The target was 50S ribosomal protein L14 from Youngiibacter, a component of the large subunit of the bacterial ribosome. Its binding site combined an exposed patch of β-strands with neighboring charged loops and the C-terminal tail.

Target sequence: MEDNGMKGCLVVSRKGRDLGKYYIVFEDTDRYFVTLVDGNKHSFDNPKRKNKKHLFVAAGAEEWTIEGLRARDQECMVKIAKLIGLQAKEV

The starting design was a helical minibinder of 71 residues: QSQAEIRENMARSYLYYFKKVGSEKAAKYAEQFYEEVKGAKSSKEVKKILKKYAKPFEEVDKEFEELEKAQ

Predicted structure:
Amino acid sequence: MEDNGMKGCLVVSRKGRDLGKYYIVFEDTDRYFVTLVDGNKHSFDNPKRKNKKHLFVAAGAEEWTIEGLRARDQECMVKIAKLIGLQAKEV
Amino acid sequence: QSQAEIRENMARSYLYYFKKVGSEKAAKYAEQFYEEVKGAKSSKEVKKILKKYAKPFEEVDKEFEELEKAQ
């Protein structure tokens, strides 16, 4: 029953050097910020901290993503990397 | 999730943000952004649109920050 906030959502950056990059929200830990993963530069050991207002939600969270993030499941991270890679190559 | 649904969600995310700001300028940018993103056919086009709107979004961000300070 716990509120997951943005955890598991696919988001895209709208500001900064990473403008246009996609991420999955890892933790929604306070009013202003989230941590982000992409299965590449930013994974469980190096999540990116970003202000929520600089993100647009591209897709809502799916249960497999939420559960994998909670468990810090490496297979989930591999799937995240593949998902994000497909977004970057979409024509 | 289809690419069309992803783009629709992105447009709605900004429209939601705009409603919190409540200005006519933010509304106009939100509608323009919505129409452009909805019509985009690739992630490359979406990125170009995000870059195009970076300055307009910065103006809206400043307006929102002013409202927060007034609370």

The binder's first helix lay against target Val12 and the strand from Phe56 to Ala59, while its third helix reached target Arg14, Leu19, Lys53 and the tail around Glu90. All structures and binding effects described here were computed, not measured. Each round mutated the best binder so far, called the reference, which at first was the starting design.

Round 1 made K41R/S42T in the loop before the third helix, where Ser42 rested on target Val91 and Lys41 only grazed it. The pair was predicted to be neutral, and the reference stayed the same. Neither new residue held a steady contact with the target, suggesting that touching Val91 mattered little.

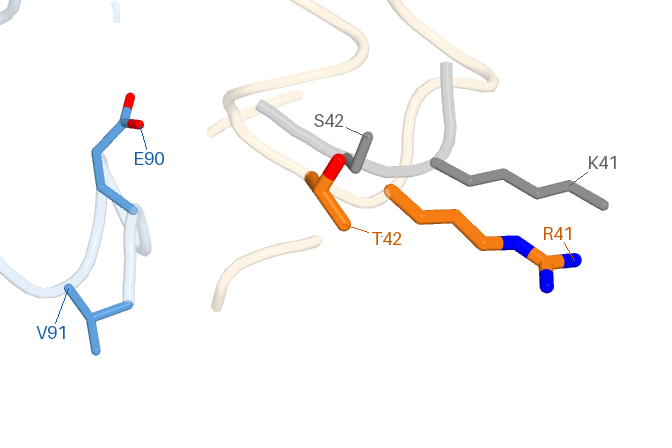
K41R/S42T is shown near target Glu90 and Val91, with old side chains gray, new ones orange and target residues blue. Only one of the repeated predictions is pictured each time, with dashes for its possible hydrogen bonds; the text counts only contacts that most of the models share.

In round 2, M10R replaced a methionine that packed against target Val12 and Ala58 and made a backbone hydrogen bond with Val57. It was predicted to weaken binding. The variant could not be placed confidently on the target, probably because a charged group is costly to bury against nonpolar side chains.

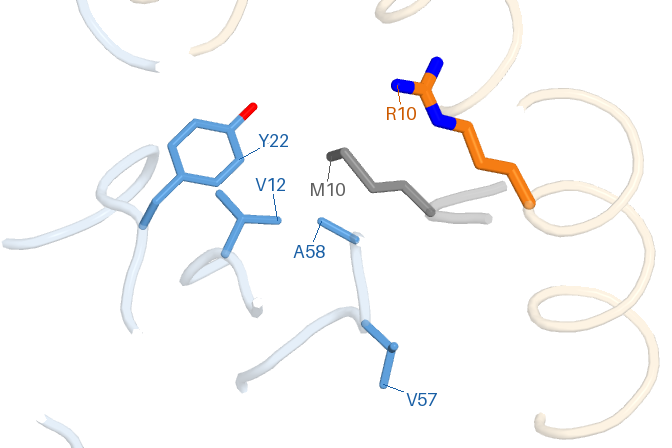
M10R is laid onto the reference pose beside target Val12, Tyr22, Val57 and Ala58.

Round 3 combined N9I/D61Q. Asn9 had rested on target Ala58 and hydrogen-bonded to its backbone, and Asp61 had formed a salt bridge with target Arg14. The result was a predicted loss, with no reliable bound arrangement. Isoleucine lacks a side-chain hydrogen-bonding group and glutamine lacks a charge, so either could have been responsible.

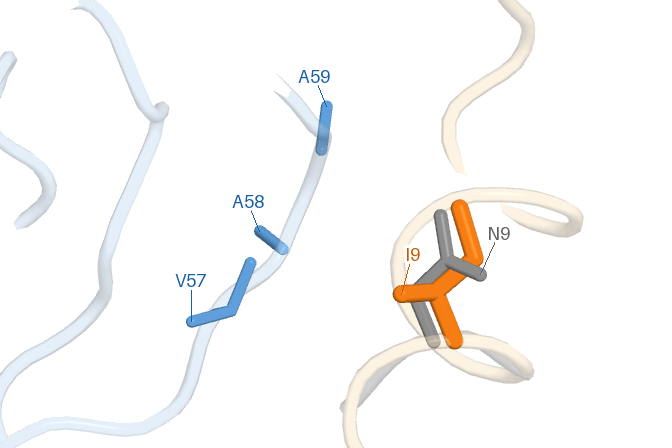
N9I is laid onto the reference pose near target Val57, Ala58 and Ala59.

Round 4 tried M10I at the methionine lying against target Val12 and Ala58. This was predicted to strengthen binding greatly, and the variant became the reference. Ile10 kept both packing partners and added target Phe56, although the backbone bond to Val57 dropped out. Elsewhere, binder Arg7 gained a salt bridge with target Glu90. The compact, branched isoleucine likely fitted this nonpolar patch more snugly than the flexible methionine.

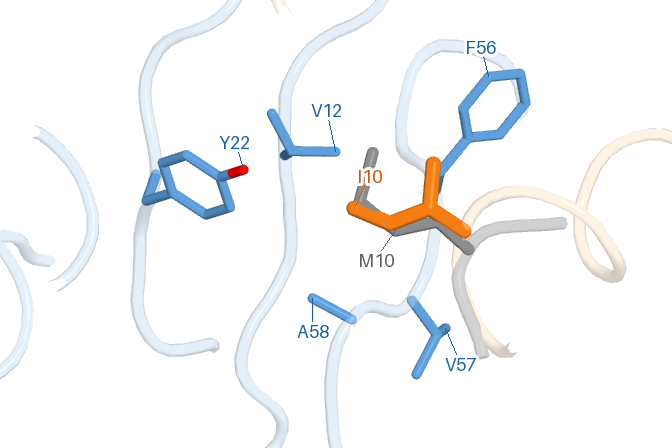
M10I is shown with target Val12, Tyr22, Phe56, Val57 and Ala58.

In round 5, S43G removed a side chain at the start of the third helix. Ser43 had hydrogen-bonded to target Gln87 and Glu90 and packed against Ala88. The mutation was predicted to be deleterious. Glycine retained the backbone bonds to Glu90 but lost Gln87 and Ala88, while binder Arg7 lost its salt bridge and binder Lys47 left target Gly20. The serine hydroxyl apparently helped secure the target's tail.

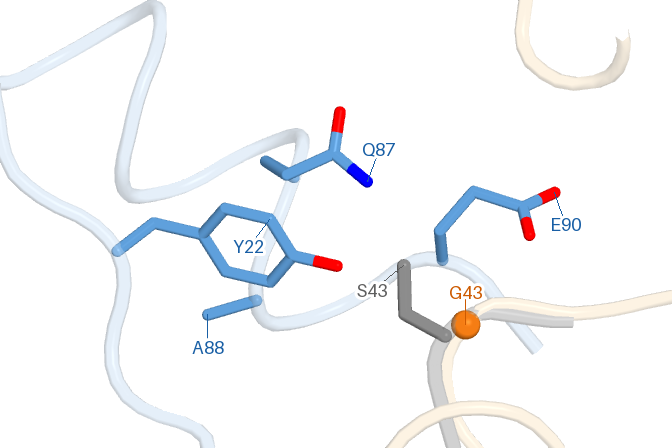
S43G is shown near target Tyr22, Gln87, Ala88 and Glu90.

Round 6, N9E/S43D, put acids in place of the asparagine bonded to target Ala58 and the serine bonded to target Gln87 and Glu90. A large loss was predicted, and the binder's position became uncertain. Carboxylates cannot ordinarily donate hydrogen bonds to backbone carbonyls, and Asp43 may also have repelled Glu90, but the two effects were not separated.

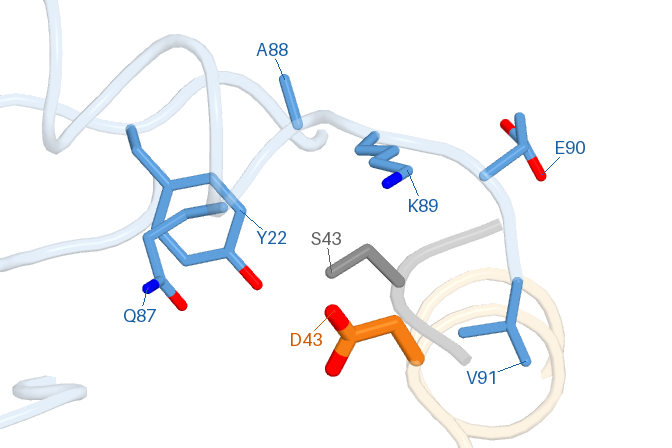
S43D is shown with target Tyr22 and the tail from Gln87 to Val91.

Round 7 enlarged two residues of the third helix with L50F/A54V. Leu50 had packed against target Leu19 and Phe56, whereas Ala54 only brushed Leu19. The combination was predicted to weaken binding. Phe50 additionally reached target Val12, Ser13 and Arg14, and Val54 remained marginal. Wider contact was thus no guarantee of a better fit; the ring may have crowded the site, or valine may have suited the helix poorly.

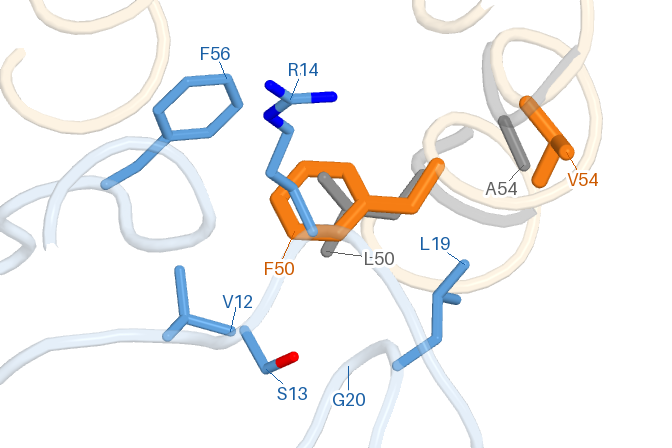
L50F/A54V is shown with target Val12, Ser13, Arg14, Leu19, Gly20 and Phe56.

Round 8 made E5H/I10L. Glu5 had scarcely reached target Ala58, while Ile10 packed against target Val12, Phe56 and Ala58. The pair was predicted to be severely damaging. His5 stayed peripheral, and Leu10 lost Val12. Since leucine and isoleucine differ only in branching, this suggested a preference for a particular shape, although a contribution from His5 could not be excluded.

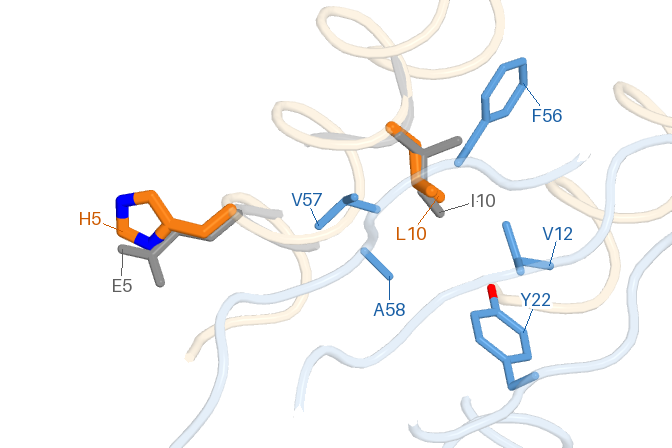
E5H/I10L is shown with target Val12, Tyr22, Phe56, Val57 and Ala58.

In round 9, Y17F removed the hydroxyl from a tyrosine at the fringe of target Arg14. It was predicted to be neutral and was not retained. Phe17 grazed target Arg14 and Lys53, and binder Leu50 picked up target Val12. The hydroxyl seemed dispensable.

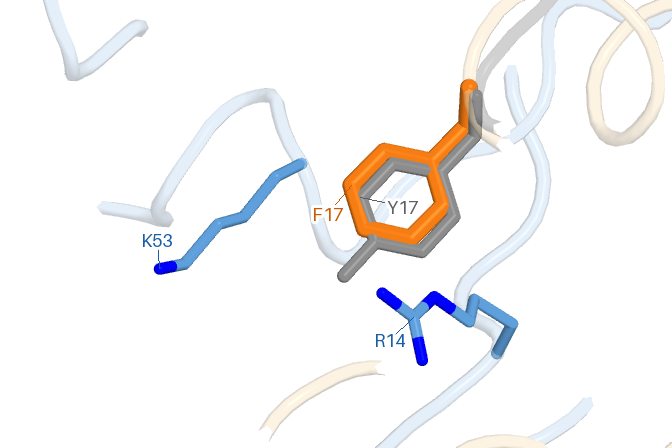
Y17F is shown beside target Arg14 and Lys53.

Round 10 introduced A30G in the second helix, at a residue with no lasting target contact. Predicted binding was essentially unchanged, as was the reference. Glycine also stayed clear of the target, and its tendency to loosen helices had no evident effect.

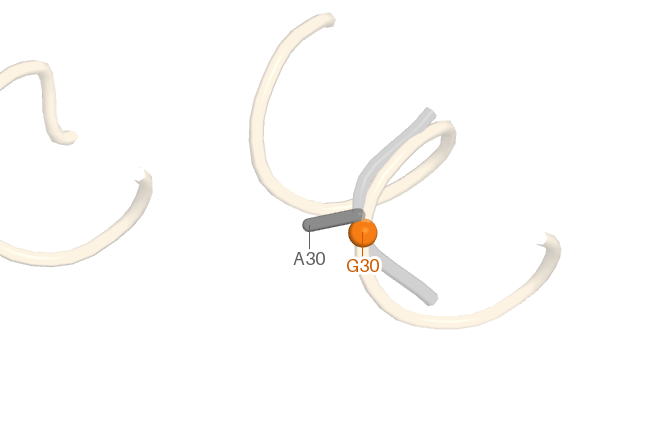
A30G is shown with no target residue close enough to be drawn.

Round 11, Y14I, replaced a binder tyrosine that packed against target Phe56. The mutation was predicted to be tolerated, without earning a place in the reference. Ile14 kept the contact, implying that an aromatic ring was unnecessary here.

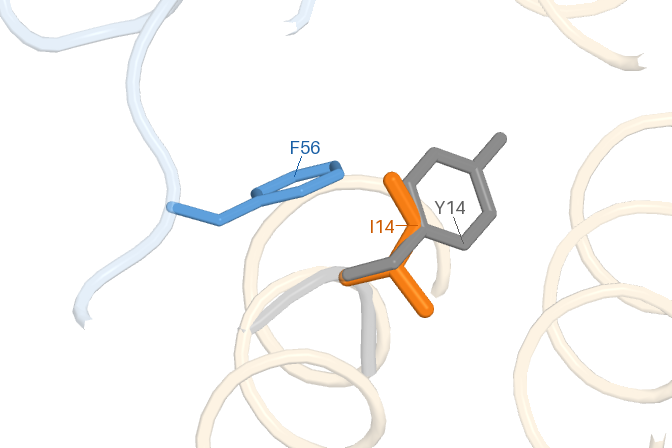
Y14I is shown beside target Phe56.

Round 12 paired S13Y/K41E. Binder Ser13 had packed against target Phe56 and hydrogen-bonded to the backbone of Val57, while Lys41 lay at the edge of target Glu90 and Val91. Binding was predicted to weaken sharply. Tyr13 touched Phe56 and Val57 but lost the hydrogen bond, and Glu41 stayed peripheral. Tyrosine was probably too large for the serine's role, though a new acid near Glu90 may also have hurt.

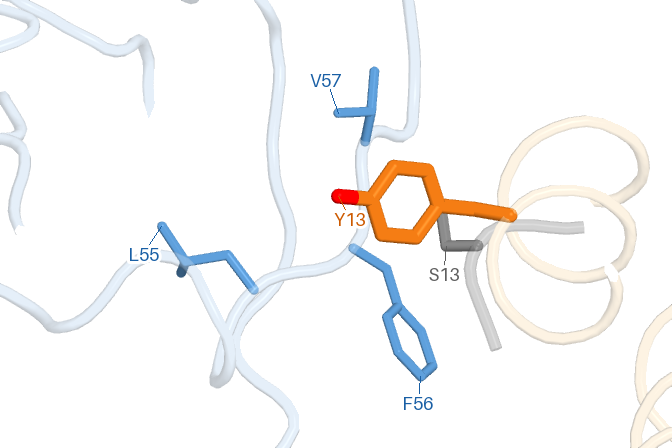
S13Y is shown against target Leu55, Phe56 and Val57.

In round 13, Y17I/A54K altered two residues that only skimmed target Arg14 and Leu19, respectively. The predicted effect was neutral, so neither was kept. Ile17 made glancing contact with target Arg14, Lys53 and Phe56, and Lys54 packed against Leu19, presumably through its hydrocarbon stem. Both positions appeared to have room for variation.

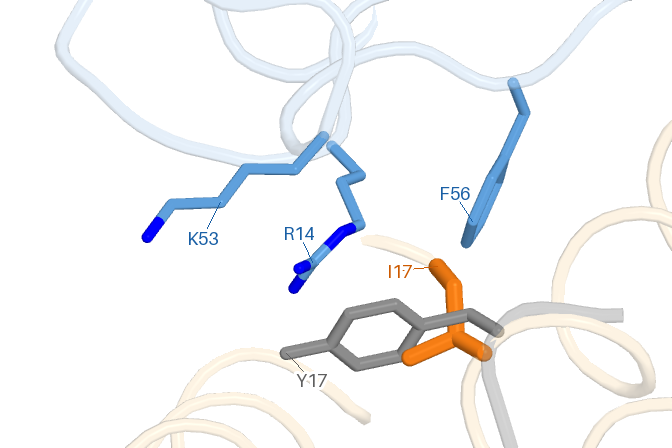
Y17I is shown near target Arg14, Lys53 and Phe56.

Round 14 made Q3E at a glutamine that hydrogen-bonded to target Gln87 and packed against Glu90. This produced a large predicted loss. Glu3 still bonded to Gln87, but Glu90 lost its contact with this position, its salt bridge with binder Arg7 and its hydrogen bonds with binder Ser43. Because glutamine and glutamate are nearly the same size, charge repulsion displacing the tail was the likely cause.

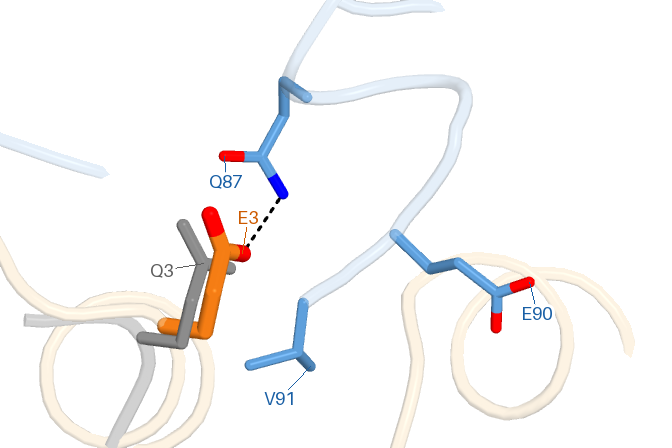
Q3E is shown with target Gln87, Glu90 and Val91.

Round 15, N9S/K41R, changed the asparagine bonded to the backbone of target Ala58 and the lysine bordering the target's tail. The pair was predicted to be tolerated, and the reference stood. Ser9 still rested on Ala58 but bonded to the backbone of target Val57 instead. Arg41 remained marginal, and binder Leu50 gained target Val12. A small polar residue could apparently take over the asparagine's role at the strand edge.

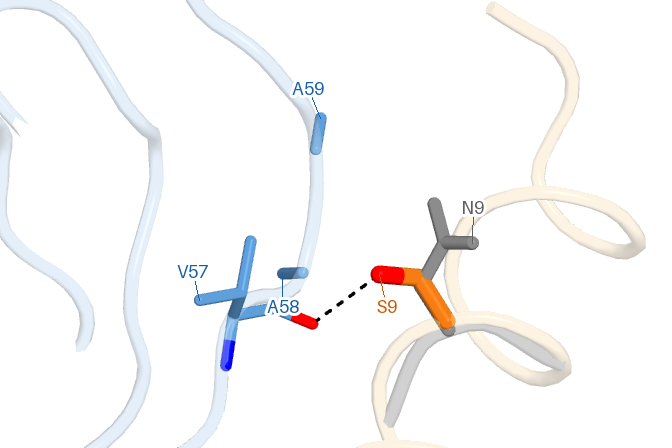
N9S is shown beside target Val57, Ala58 and Ala59.

In round 16, S42A took the hydroxyl from the loop serine resting on target Val91. It was predicted to be strongly deleterious, and no dependable binding position emerged. Loss of the Val91 contact seemed an insufficient explanation, since threonine had given it up without a predicted penalty in round 1. Serine and threonine can both cap the start of a helix, so the hydroxyl may have stabilized the binder's third helix.

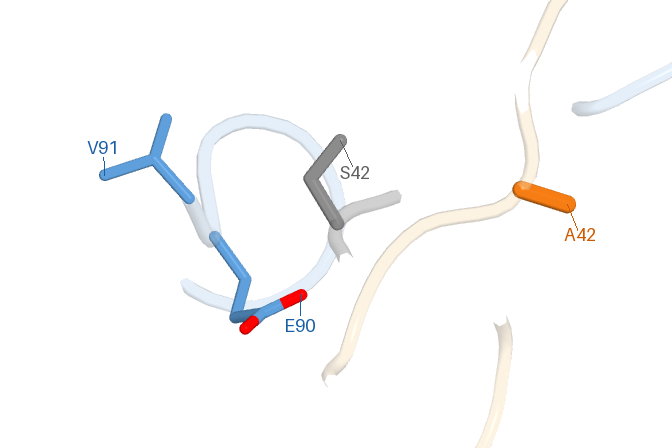
S42A is laid onto the reference pose near target Glu90 and Val91.

Round 17 used F57Y to add a hydroxyl to a binder ring packed against target Arg14 and Phe56. A loss was predicted. Tyr57 kept both partners, and binder Leu50 gained target Val12, so the contacts did not explain the result. Partial burial of an unpaired hydroxyl was one possibility.

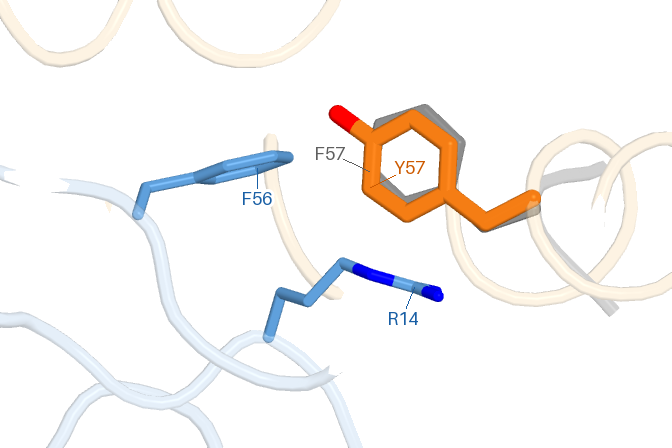
F57Y is shown with target Arg14 and Phe56.

Round 18 combined N9L/F57Y, replacing the asparagine bonded to target Ala58 and the phenylalanine against target Arg14 and Phe56. The pair was predicted to be highly damaging and left the binder's placement in doubt. The loss exceeded that of F57Y alone, implicating Leu9, whose side chain cannot hydrogen-bond to the target's strand.

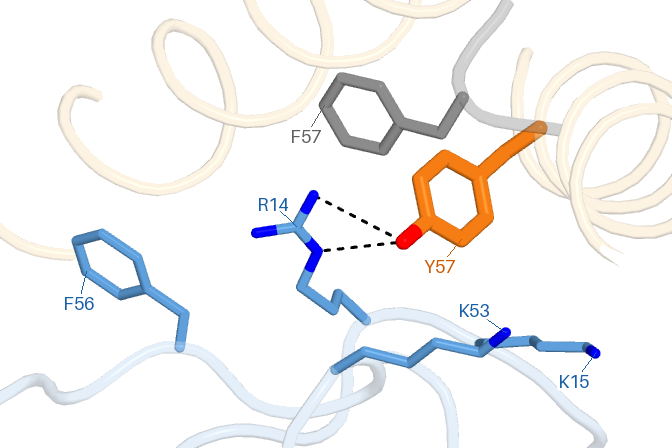
F57Y is shown among target Arg14, Lys15, Lys53 and Phe56.

Round 19 made Y14A/Y17F, at the binder tyrosines that packed against target Phe56 and grazed target Arg14, respectively. The pair was predicted to be beneficial and became the reference. Ala14 still touched Phe56, while Phe17 had no steady contact. Binder Phe18 now packed against Phe56, and Ile10 formed a backbone hydrogen bond with target Val57. The small alanine may have let the helix settle closer, which the bulkier isoleucine might not have allowed. Y17F alone had been predicted to be neutral, but Y14A was never tested alone, so both may have been needed.

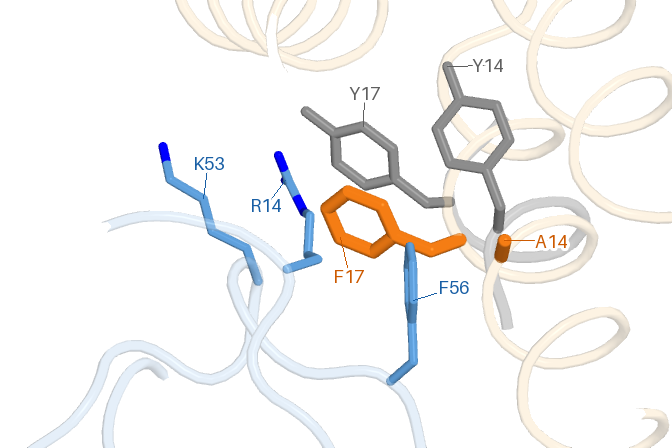
Y14A/Y17F is shown with target Arg14, Lys53 and Phe56.

The best design therefore carried M10I/Y14A/Y17F. It had a confidently modelled interface and was predicted to bind much more strongly than the starting design.

Final sequence: QSQAEIRENIARSALYFFKKVGSEKAAKYAEQFYEEVKGAKSSKEVKKILKKYAKPFEEVDKEFEELEKAQ

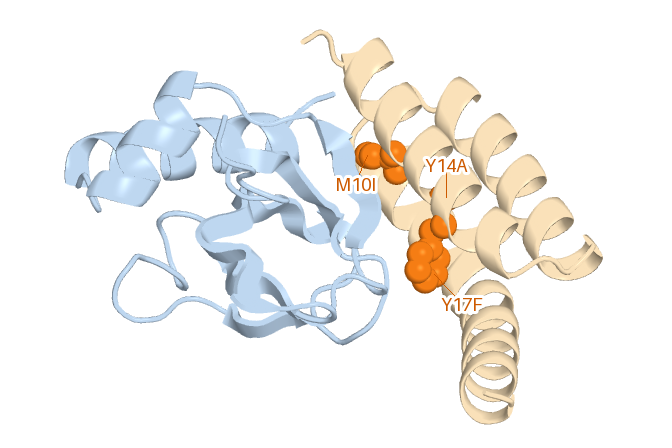
The final complex is shown with the target pale blue, the binder pale orange and the side chains that differ from the start as orange spheres.

The predictions favored a closely fitted nonpolar center around target Val12, Phe56 and Ala58. On the binder, this meant isoleucine at position 10, supported by Phe18, Phe33, Leu50 and Phe57, with alanine at 14 paired with phenylalanine at 17. Small hydrogen-bonding side chains suited the target's strand edge: asparagine or serine at binder position 9, and serine at 13. The target's tail was best met by binder Gln3, Arg7 and Ser43, with a hydroxyl-bearing residue at 42. On the opposite flank, binder Asp61 and Glu65 complemented target Arg14, Lys15 and Lys53, although neither was tested alone.

The predictions disfavored arginine at binder position 10, glutamate at 3, alanine at 42, glycine at 43 and tyrosine at 57. Paired mutations also cautioned, less conclusively, against leucine at 10, large nonpolar residues at 9, acids at 9 or 43, and aromatic bulk at 13 or 50.